Mutating a minibinder against a Sporomusaceae phosphoesterase

The target was a phosphoesterase from Sporomusaceae, with the sequence: MKKIGVISDTHGRGIMVNQAVKALPDMDLWLHAGDNSQDIRFFEGLTTVPVVAAAGNCDGYHATAKLDEFLTVEGKSIWLTHGHRYEVKYGTRELIEKAHNLAVDIVIYGHSHIPDITWEGDLLVLNPGSAGFPRGNVPTCALLVIDQGKVTAQIIDIR

The starting minibinder, which served as the first template, had the sequence: QRSLRERFADTFARVMREMGEDIITLSDFMADLERSGLYAELEAGLSDEEVVRQWFERKREERRRQ

Predicted starting complex, target first:
Amino acid sequence: MKKIGVISDTHGRGIMVNQAVKALPDMDLWLHAGDNSQDIRFFEGLTTVPVVAAAGNCDGYHATAKLDEFLTVEGKSIWLTHGHRYEVKYGTRELIEKAHNLAVDIVIYGHSHIPDITWEGDLLVLNPGSAGFPRGNVPTCALLVIDQGKVTAQIIDIR
Amino acid sequence: QRSLRERFADTFARVMREMGEDIITLSDFMADLERSGLYAELEAGLSDEEVVRQWFERKREERRRQ
Repeated sequence: MKKIGVISDTHGRGIMVNQAVKALPDMDLWLHAGDNSQDIRFFEGLTTVPVVAAAGNCDGYHATAKLDEFLTVEGKSIWLTHGHRYEVKYGTRELIEKAHNLAVDIVIYGHSHIPDITWEGDLLVLNPGSAGFPRGNVPTCALLVIDQGKVTAQIIDIR
Repeated sequence: QRSLRERFADTFARVMREMGEDIITLSDFMADLERSGLYAELEAGLSDEEVVRQWFERKREERRRQ
């Protein structure tokens, strides 16, 4: 079993990263879907597990994070992207089409600041919402669990 | 025309799903590809999949020695 913390759209608010780690203290991995990828620095001193980020639209072009990141966890392939290049504020059709073409099991995105858990067949489409600047909701992150081929996700209130 | 990173993204996702290795990123592969000479093997006739698999087995072996 692997437990993955998923966070996005932190926009420089380190206190919200701290709140997310307090809500999810025993993660195997943290994923950050951008805006801003540099905010992974706030995990220093809070956890020793790997922290992986994708670059968002508010990241500078000198950011070390890439626009797309890909990884595998417990046999499941994950596409981590901010989503700003796929019109995700207007719907997830383009993102889902790309995810199917990539044959990934999970796509994680941000940018909309609105949490989303949607299953498209066997594809999980996950947006953790915004930890920094939620839109019409509370600040959130997500818990993603992968256990013997089973994938579950839930949105976590991190007020 | 696709960048080298975009070219490898599809192949990386498929190989990673097949191989089942944990917490290895495309960025790790791309950095090693540029640094390790695996790019020369690609130009010498290995397919994209063969390059990713060869790299992955190297990474898998490195992790087992920890």

All structures and outcomes here were computed rather than measured, so every verdict on binding is a prediction from a modeled interface.

The first mutant carried Ile23Tyr, and of the two designs it was predicted to be the better binder. Ile23, in a loop of the binder, had rested against the target's Leu29 and formed a backbone hydrogen bond with its Thr72. Tyrosine kept these contacts and also reached the target's Val73, suggesting that a broad ring covered this nonpolar patch more fully. In the binder's first helix, Asp10 gained a salt bridge to the target's Lys98, and Arg14 and Arg17 made new contacts, although Ala9 lost one. The mutant became the template.

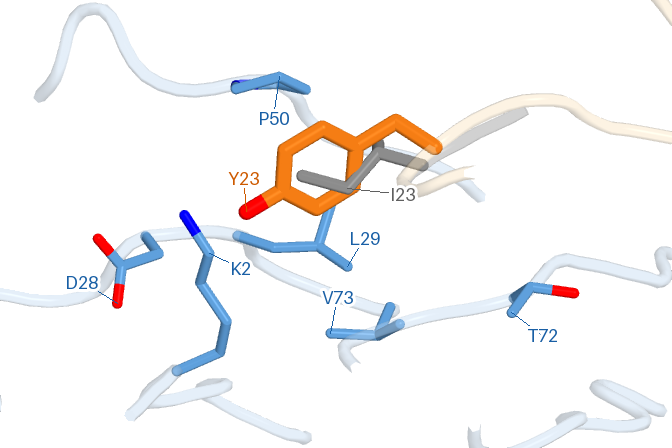
Ile23Tyr near the target's Leu29, Thr72 and Val73, with the old side chain in gray, the new one in orange and target residues in blue. Here and below, any dashes link polar atoms that lie close in one sampled model; the text goes by what most predictions agree on, which may be fewer bonds.

With Arg5Tyr and Asp10Gln together, both in the first helix, the predicted grip on the target was looser than before. Arg5 had formed a salt bridge with the target's Glu69. Tyrosine offered an uncharged hydrogen bond instead, while lying against Lys66, Asp68 and Phe70. Gln10 gave up the salt bridge to Lys98 for a hydrogen bond to the target's Asn101 backbone, and the binder's Phe12 and Ala13 came away from Phe70. Lost charge pairing or lost packing could have been responsible, and the two mutations could not be judged separately. The template was kept.

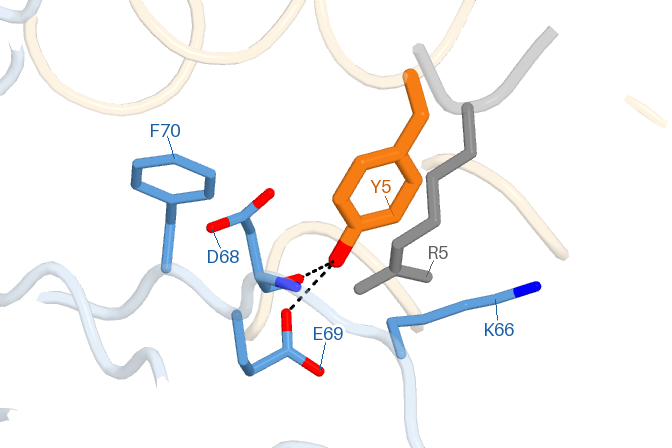
Arg5Tyr with the target's Lys66, Asp68, Glu69 and Phe70.

The Ile24Val mutant looked like an improvement in the model. This loop residue only grazed the target's Phe70, Leu71 and Thr72, both before and after it was shortened by a methylene group. The one difference was that the binder's Arg14 lost a hydrogen bond to the target's Asn101 backbone, so the contacts did not explain the gain. Val24 was carried forward.

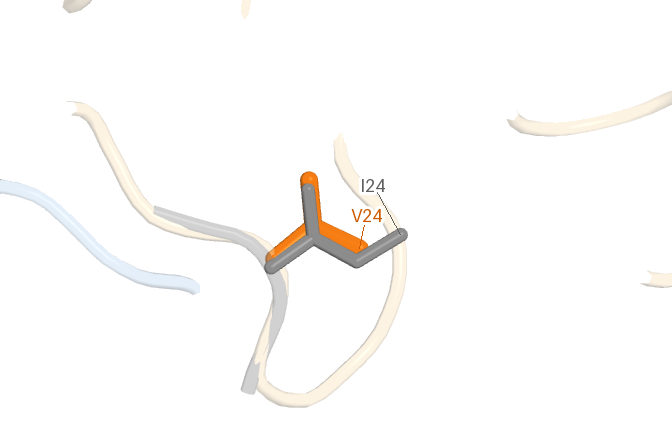
Ile24Val, with no target residue close enough to be drawn.

Relative to the template, Leu26Phe was predicted to favor complex formation. Leu26, in the binder's second helix, had made backbone hydrogen bonds with the target's Glu69 and Phe70, and its side chain lay against Phe70. Phenylalanine preserved this arrangement, and its ring may have suited the neighboring aromatic ring better than a branched aliphatic chain did. The binder's Asp22 also gained a hydrogen bond to the target's Gly75 backbone. Phe26 joined the template.

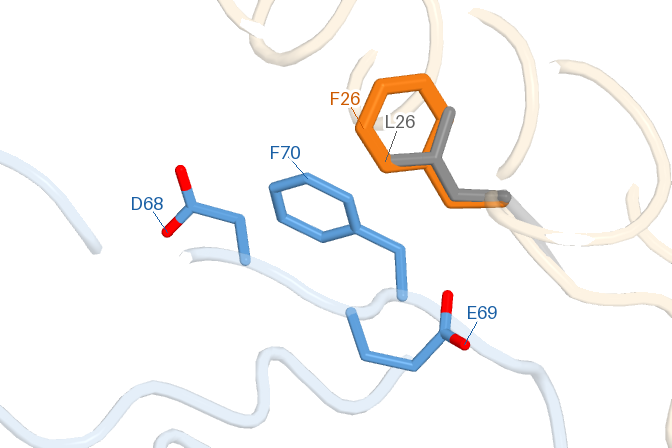
Leu26Phe with the target's Asp68, Glu69 and Phe70.

When Asp22Glu was applied, binding was expected to persist essentially unchanged. Asp22, in the loop, had touched the target's Val73 and accepted hydrogen bonds from the backbone of Glu74 and Gly75. The longer glutamate still reached Val73 and the Glu74 backbone, but it missed Gly75 and brought its charge near that of Glu74. The binder's Tyr23 also slipped off Leu29. Retaining a carboxylate at the backbone was apparently enough, though it brought no advantage, and Asp22 stayed.

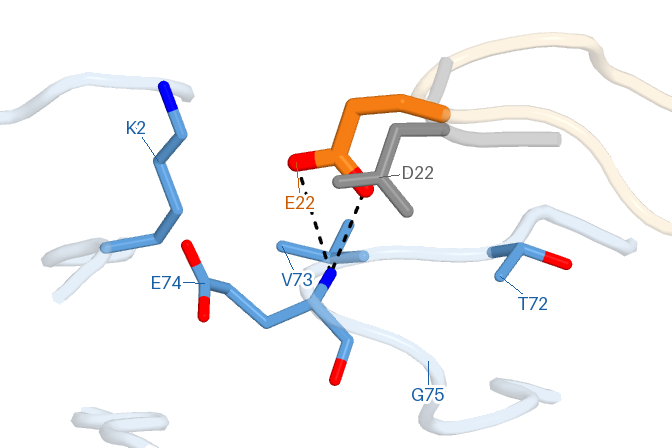
Asp22Glu with the target's Val73, Glu74 and Gly75.

Following Met16Gly, the complex showed impaired binding in the model. Met16 had extended from the first helix onto the target's Phe70, Leu71 and Ser77, whereas glycine, having no side chain, only brushed Thr72. The binder's Arg14 lost contact with Leu102, and its Asp22 lost the bond to Gly75. The mutation probably left a nonpolar surface uncovered, and glycine also tends to destabilize helices. Methionine was retained.

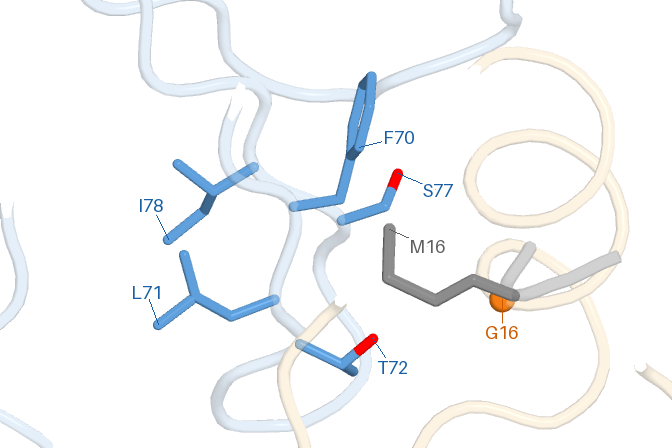
Met16Gly with the target's Phe70, Leu71, Thr72 and Ser77.

Between the template and the Asp22Ile mutant, the template was by far the better predicted binder. The mutant could not be placed on the target with confidence, so its contacts were unknown. Isoleucine cannot accept the hydrogen bonds that aspartate had taken from the backbone of Glu74 and Gly75. Since glutamate had been tolerated, the likely requirement was a polar acceptor rather than an exact length. The mutation was discarded.

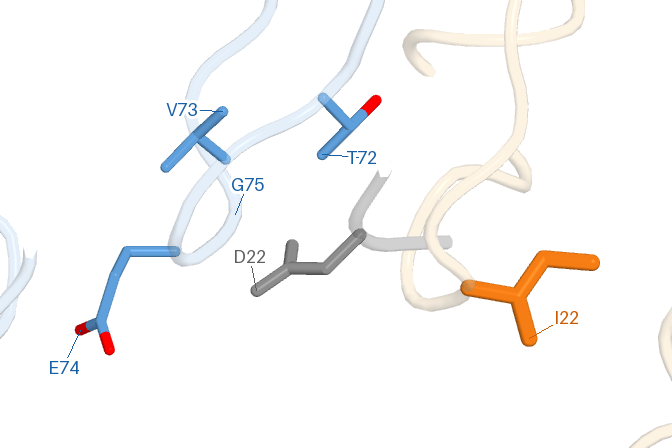
Asp22Ile, laid onto the template's pose, with the target's Val73, Glu74 and Gly75.

The Ala9Glu mutant's predicted grip was much looser than the template's. Ala9, in the first helix, had made only glancing contact with the target's Asp68 and Phe70. Glutamate pressed against Phe70 but placed a negative charge beside Asp68. The binder's Arg5 also lost its salt bridge to Glu69, and its Arg14 lost contacts with Asn101 and Leu102. Repulsion and added bulk may have nudged the helix out of position, and alanine was kept.

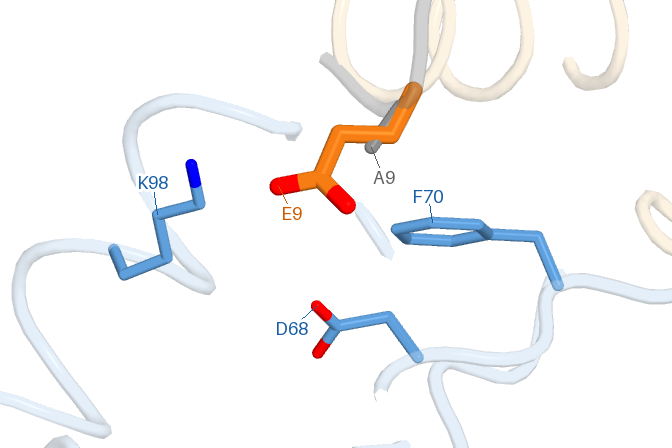
Ala9Glu with the target's Asp68, Phe70 and Lys98.

The Arg14Lys mutant looked neither better nor worse in the model. In the template, Arg14 of the first helix hydrogen-bonded to the backbone and side chain of the target's Asn101 and leaned on Leu102. Lysine preserved only the contact with Leu102. The hydrogen bonds therefore seemed to contribute little, as is common where water can replace a polar partner. The template was unchanged.

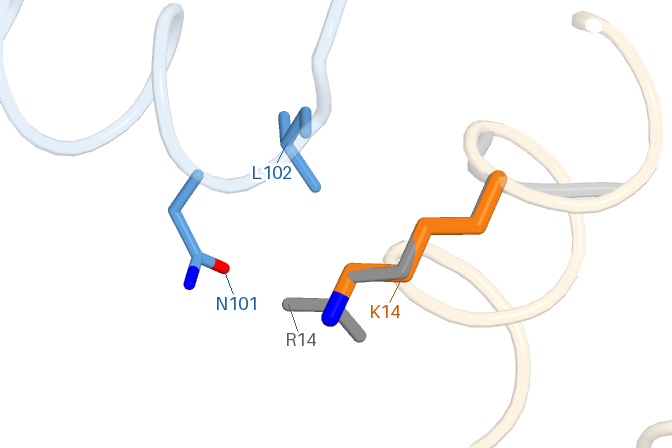
Arg14Lys with the target's Asn101 and Leu102.

The combination of Arg5Lys and Ala13Thr was predicted to disfavor complex formation strongly, and no reliable bound structure emerged. Arg5 had engaged the target's Lys66, Asp68 and Glu69, while Ala13, farther along the same helix, had sat against Phe70 and Leu102. Lysine keeps arginine's charge with fewer hydrogen-bond donors. Threonine is larger than alanine and less suited to a helix, so crowding was plausible, but neither mutation was tested alone. Both were dropped.

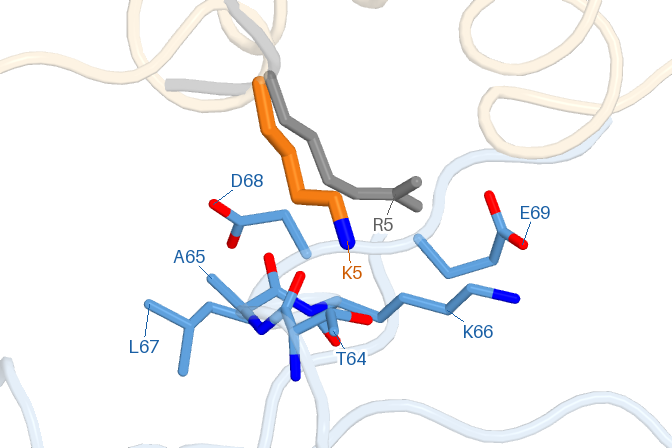
Arg5Lys, laid onto the template's pose, with the target's Lys66, Asp68 and Glu69.

When Arg5Asn and Arg17Lys were applied together, the expected strength of binding stayed about the same. The short Asn5 gave up arginine's bonds to the target's Asp68 and Glu69 and merely skimmed the surface. Lys17, also in the first helix, kept the salt bridge to the target's Asp105 and added hydrogen bonds to Ser77 and the Ala103 backbone. The binder's Ala9 and Phe26 gained packing, while its Ala13 and Arg14 left Leu102. Either gains offset losses or neither arginine mattered greatly, and the template was retained.

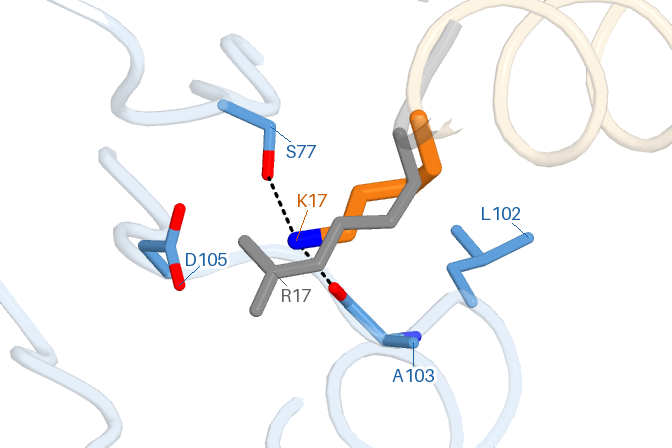
Arg17Lys with the target's Ser77, Ala103 and Asp105.

Following Ser27His, modeled binding was severely impaired, with no trustworthy placement of the binder. Ser27, in the second helix, had hydrogen-bonded to the target's Glu69 through both its backbone and its hydroxyl group. A bulky imidazole ring probably could not reproduce that close fit. Serine stayed.

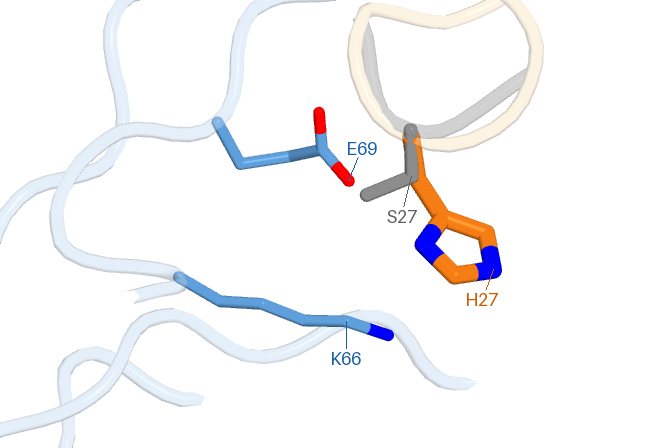
Ser27His, laid onto the template's pose, with the target's Lys66 and Glu69.

Of the template and a mutant carrying Arg5Glu and Glu21Leu, the mutant was predicted to bind better. Glu5 abandoned arginine's bonds to the target's Asp68 and Glu69, but stayed against Lys66 and hydrogen-bonded to the Leu67 backbone. Position 21, in the loop, scarcely met the target's Thr72 as either residue. Elsewhere the binder's Asp22, Thr25 and Phe26 gained packing on Thr72, Glu69 and Lys66 respectively, while its Arg14 left Leu102. The salt bridge to Glu69 was evidently dispensable, although neither mutation could be credited alone. Both entered the template.

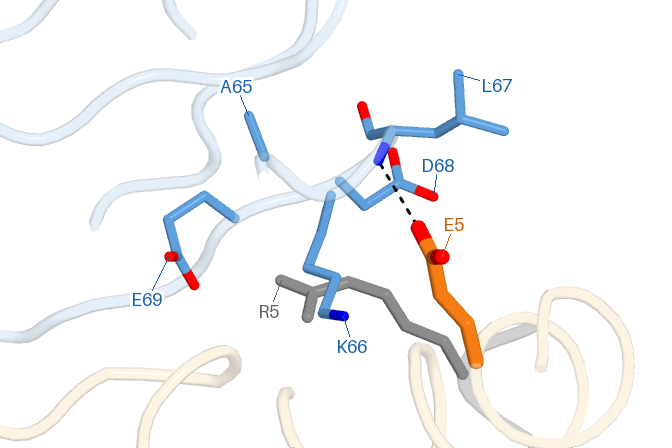
Arg5Glu with the target's Lys66, Leu67, Asp68 and Glu69.

With Glu5Leu, the predicted grip on the target was looser than before. Leucine still lay against the target's Lys66 but could not hydrogen-bond to the Leu67 backbone, and the binder's Phe26 and Met30 both lost contact with Lys66. This suggested that glutamate's polar end was useful here, although it did not show that glutamate was superior to the original arginine. Glu5 was kept.

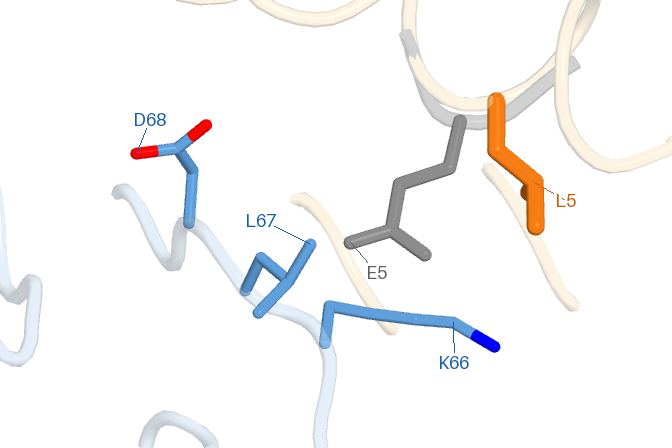
Glu5Leu with the target's Lys66, Leu67 and Asp68.

The double mutant with Met16Phe and Asp22Ala looked like a large step backward in the model. Phe16 kept methionine's contacts with the target's Phe70, Leu71 and Ser77 and extended to Val104. Ala22, however, lost the hydrogen bonds to Glu74 and Gly75 along with the packing on Val73. The binder's Asp10 also left Leu102, and its Thr25 shifted from Glu69 to Val52. The result with Asp22Ile made the missing carboxylate a likely cause, but a cost from the rigid ring at position 16 could not be excluded. Neither mutation was adopted.

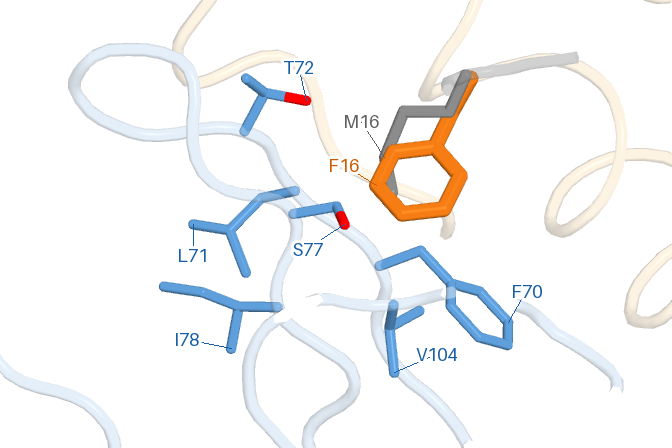
Met16Phe with the target's Phe70, Leu71, Ser77 and Val104.

Relative to the template, Phe26Trp was predicted to disfavor complex formation greatly, and the model found no convincing way to dock it. Phe26 had fitted against the target's Lys66 and Phe70 while its backbone bonded to Glu69 and Phe70. As leucine and phenylalanine had both been accommodated, the larger indole probably exceeded the available space. Phenylalanine remained.

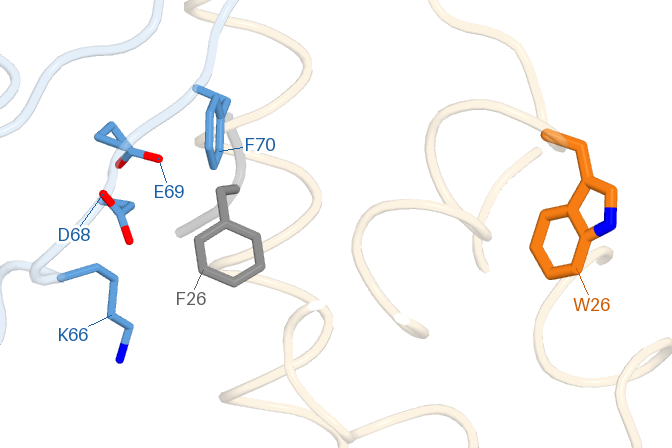
Phe26Trp, laid onto the template's pose, with the target's Lys66, Glu69 and Phe70.

When Tyr23Phe and Ser27Thr were applied, binding was expected to remain much as it was. Phe23 kept tyrosine's contacts with the target's Leu29, Thr72 and Val73 and also touched Lys2. Thr27 kept serine's hydrogen bonds to Glu69, while the binder's Asp22 lost contacts with Thr72 and Gly75. Barring compensation between the mutations, the ring at position 23 and the small hydroxyl-bearing side chain at position 27 seemed to be the features that mattered. The template was not replaced.

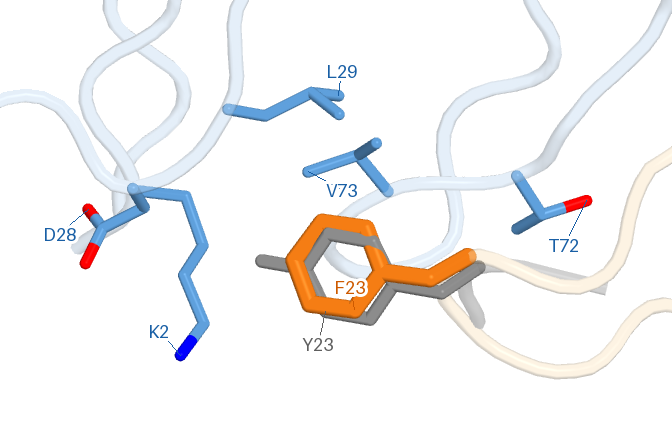
Tyr23Phe with the target's Lys2, Leu29, Thr72 and Val73.

The best design overall thus carried Arg5Glu, Glu21Leu, Ile23Tyr, Ile24Val and Leu26Phe. Its interface was modeled with confidence, and it was predicted to bind far better than the starting design.

Its sequence was: QRSLEERFADTFARVMREMGLDYVTFSDFMADLERSGLYAELEAGLSDEEVVRQWFERKREERRRQ

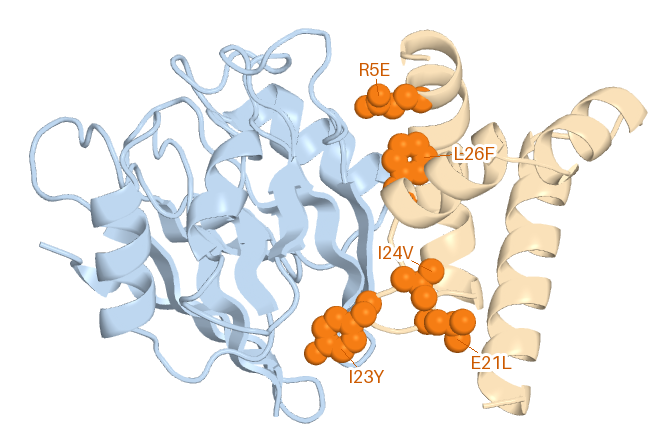
The final complex, with the target in pale blue, the binder in pale orange and side chains that differ from the start as orange spheres.

Taken together, the predictions favored a binder whose backbone at positions 23, 26 and 27 bonded to the target's strand from Glu69 to Thr72, with nonpolar side chains covering the surface around it. The target's Phe70 was central, contacted by the binder's Phe12, Ala13, Met16 and Phe26. The preferred side chains were an aromatic ring at position 23 for Leu29 and Val73, phenylalanine at 26, a carboxylate at 22 for the backbone around Glu74, and serine or threonine at 27 for Glu69. Glutamate was favored over leucine at position 5, and valine over isoleucine at 24, the latter without a clear reason. Arginine and lysine served about equally at 14.

The predictions argued against glycine at position 16, a nonpolar residue at 22, glutamate at 9 beside the target's Asp68, and oversized side chains such as tryptophan at 26 or histidine at 27.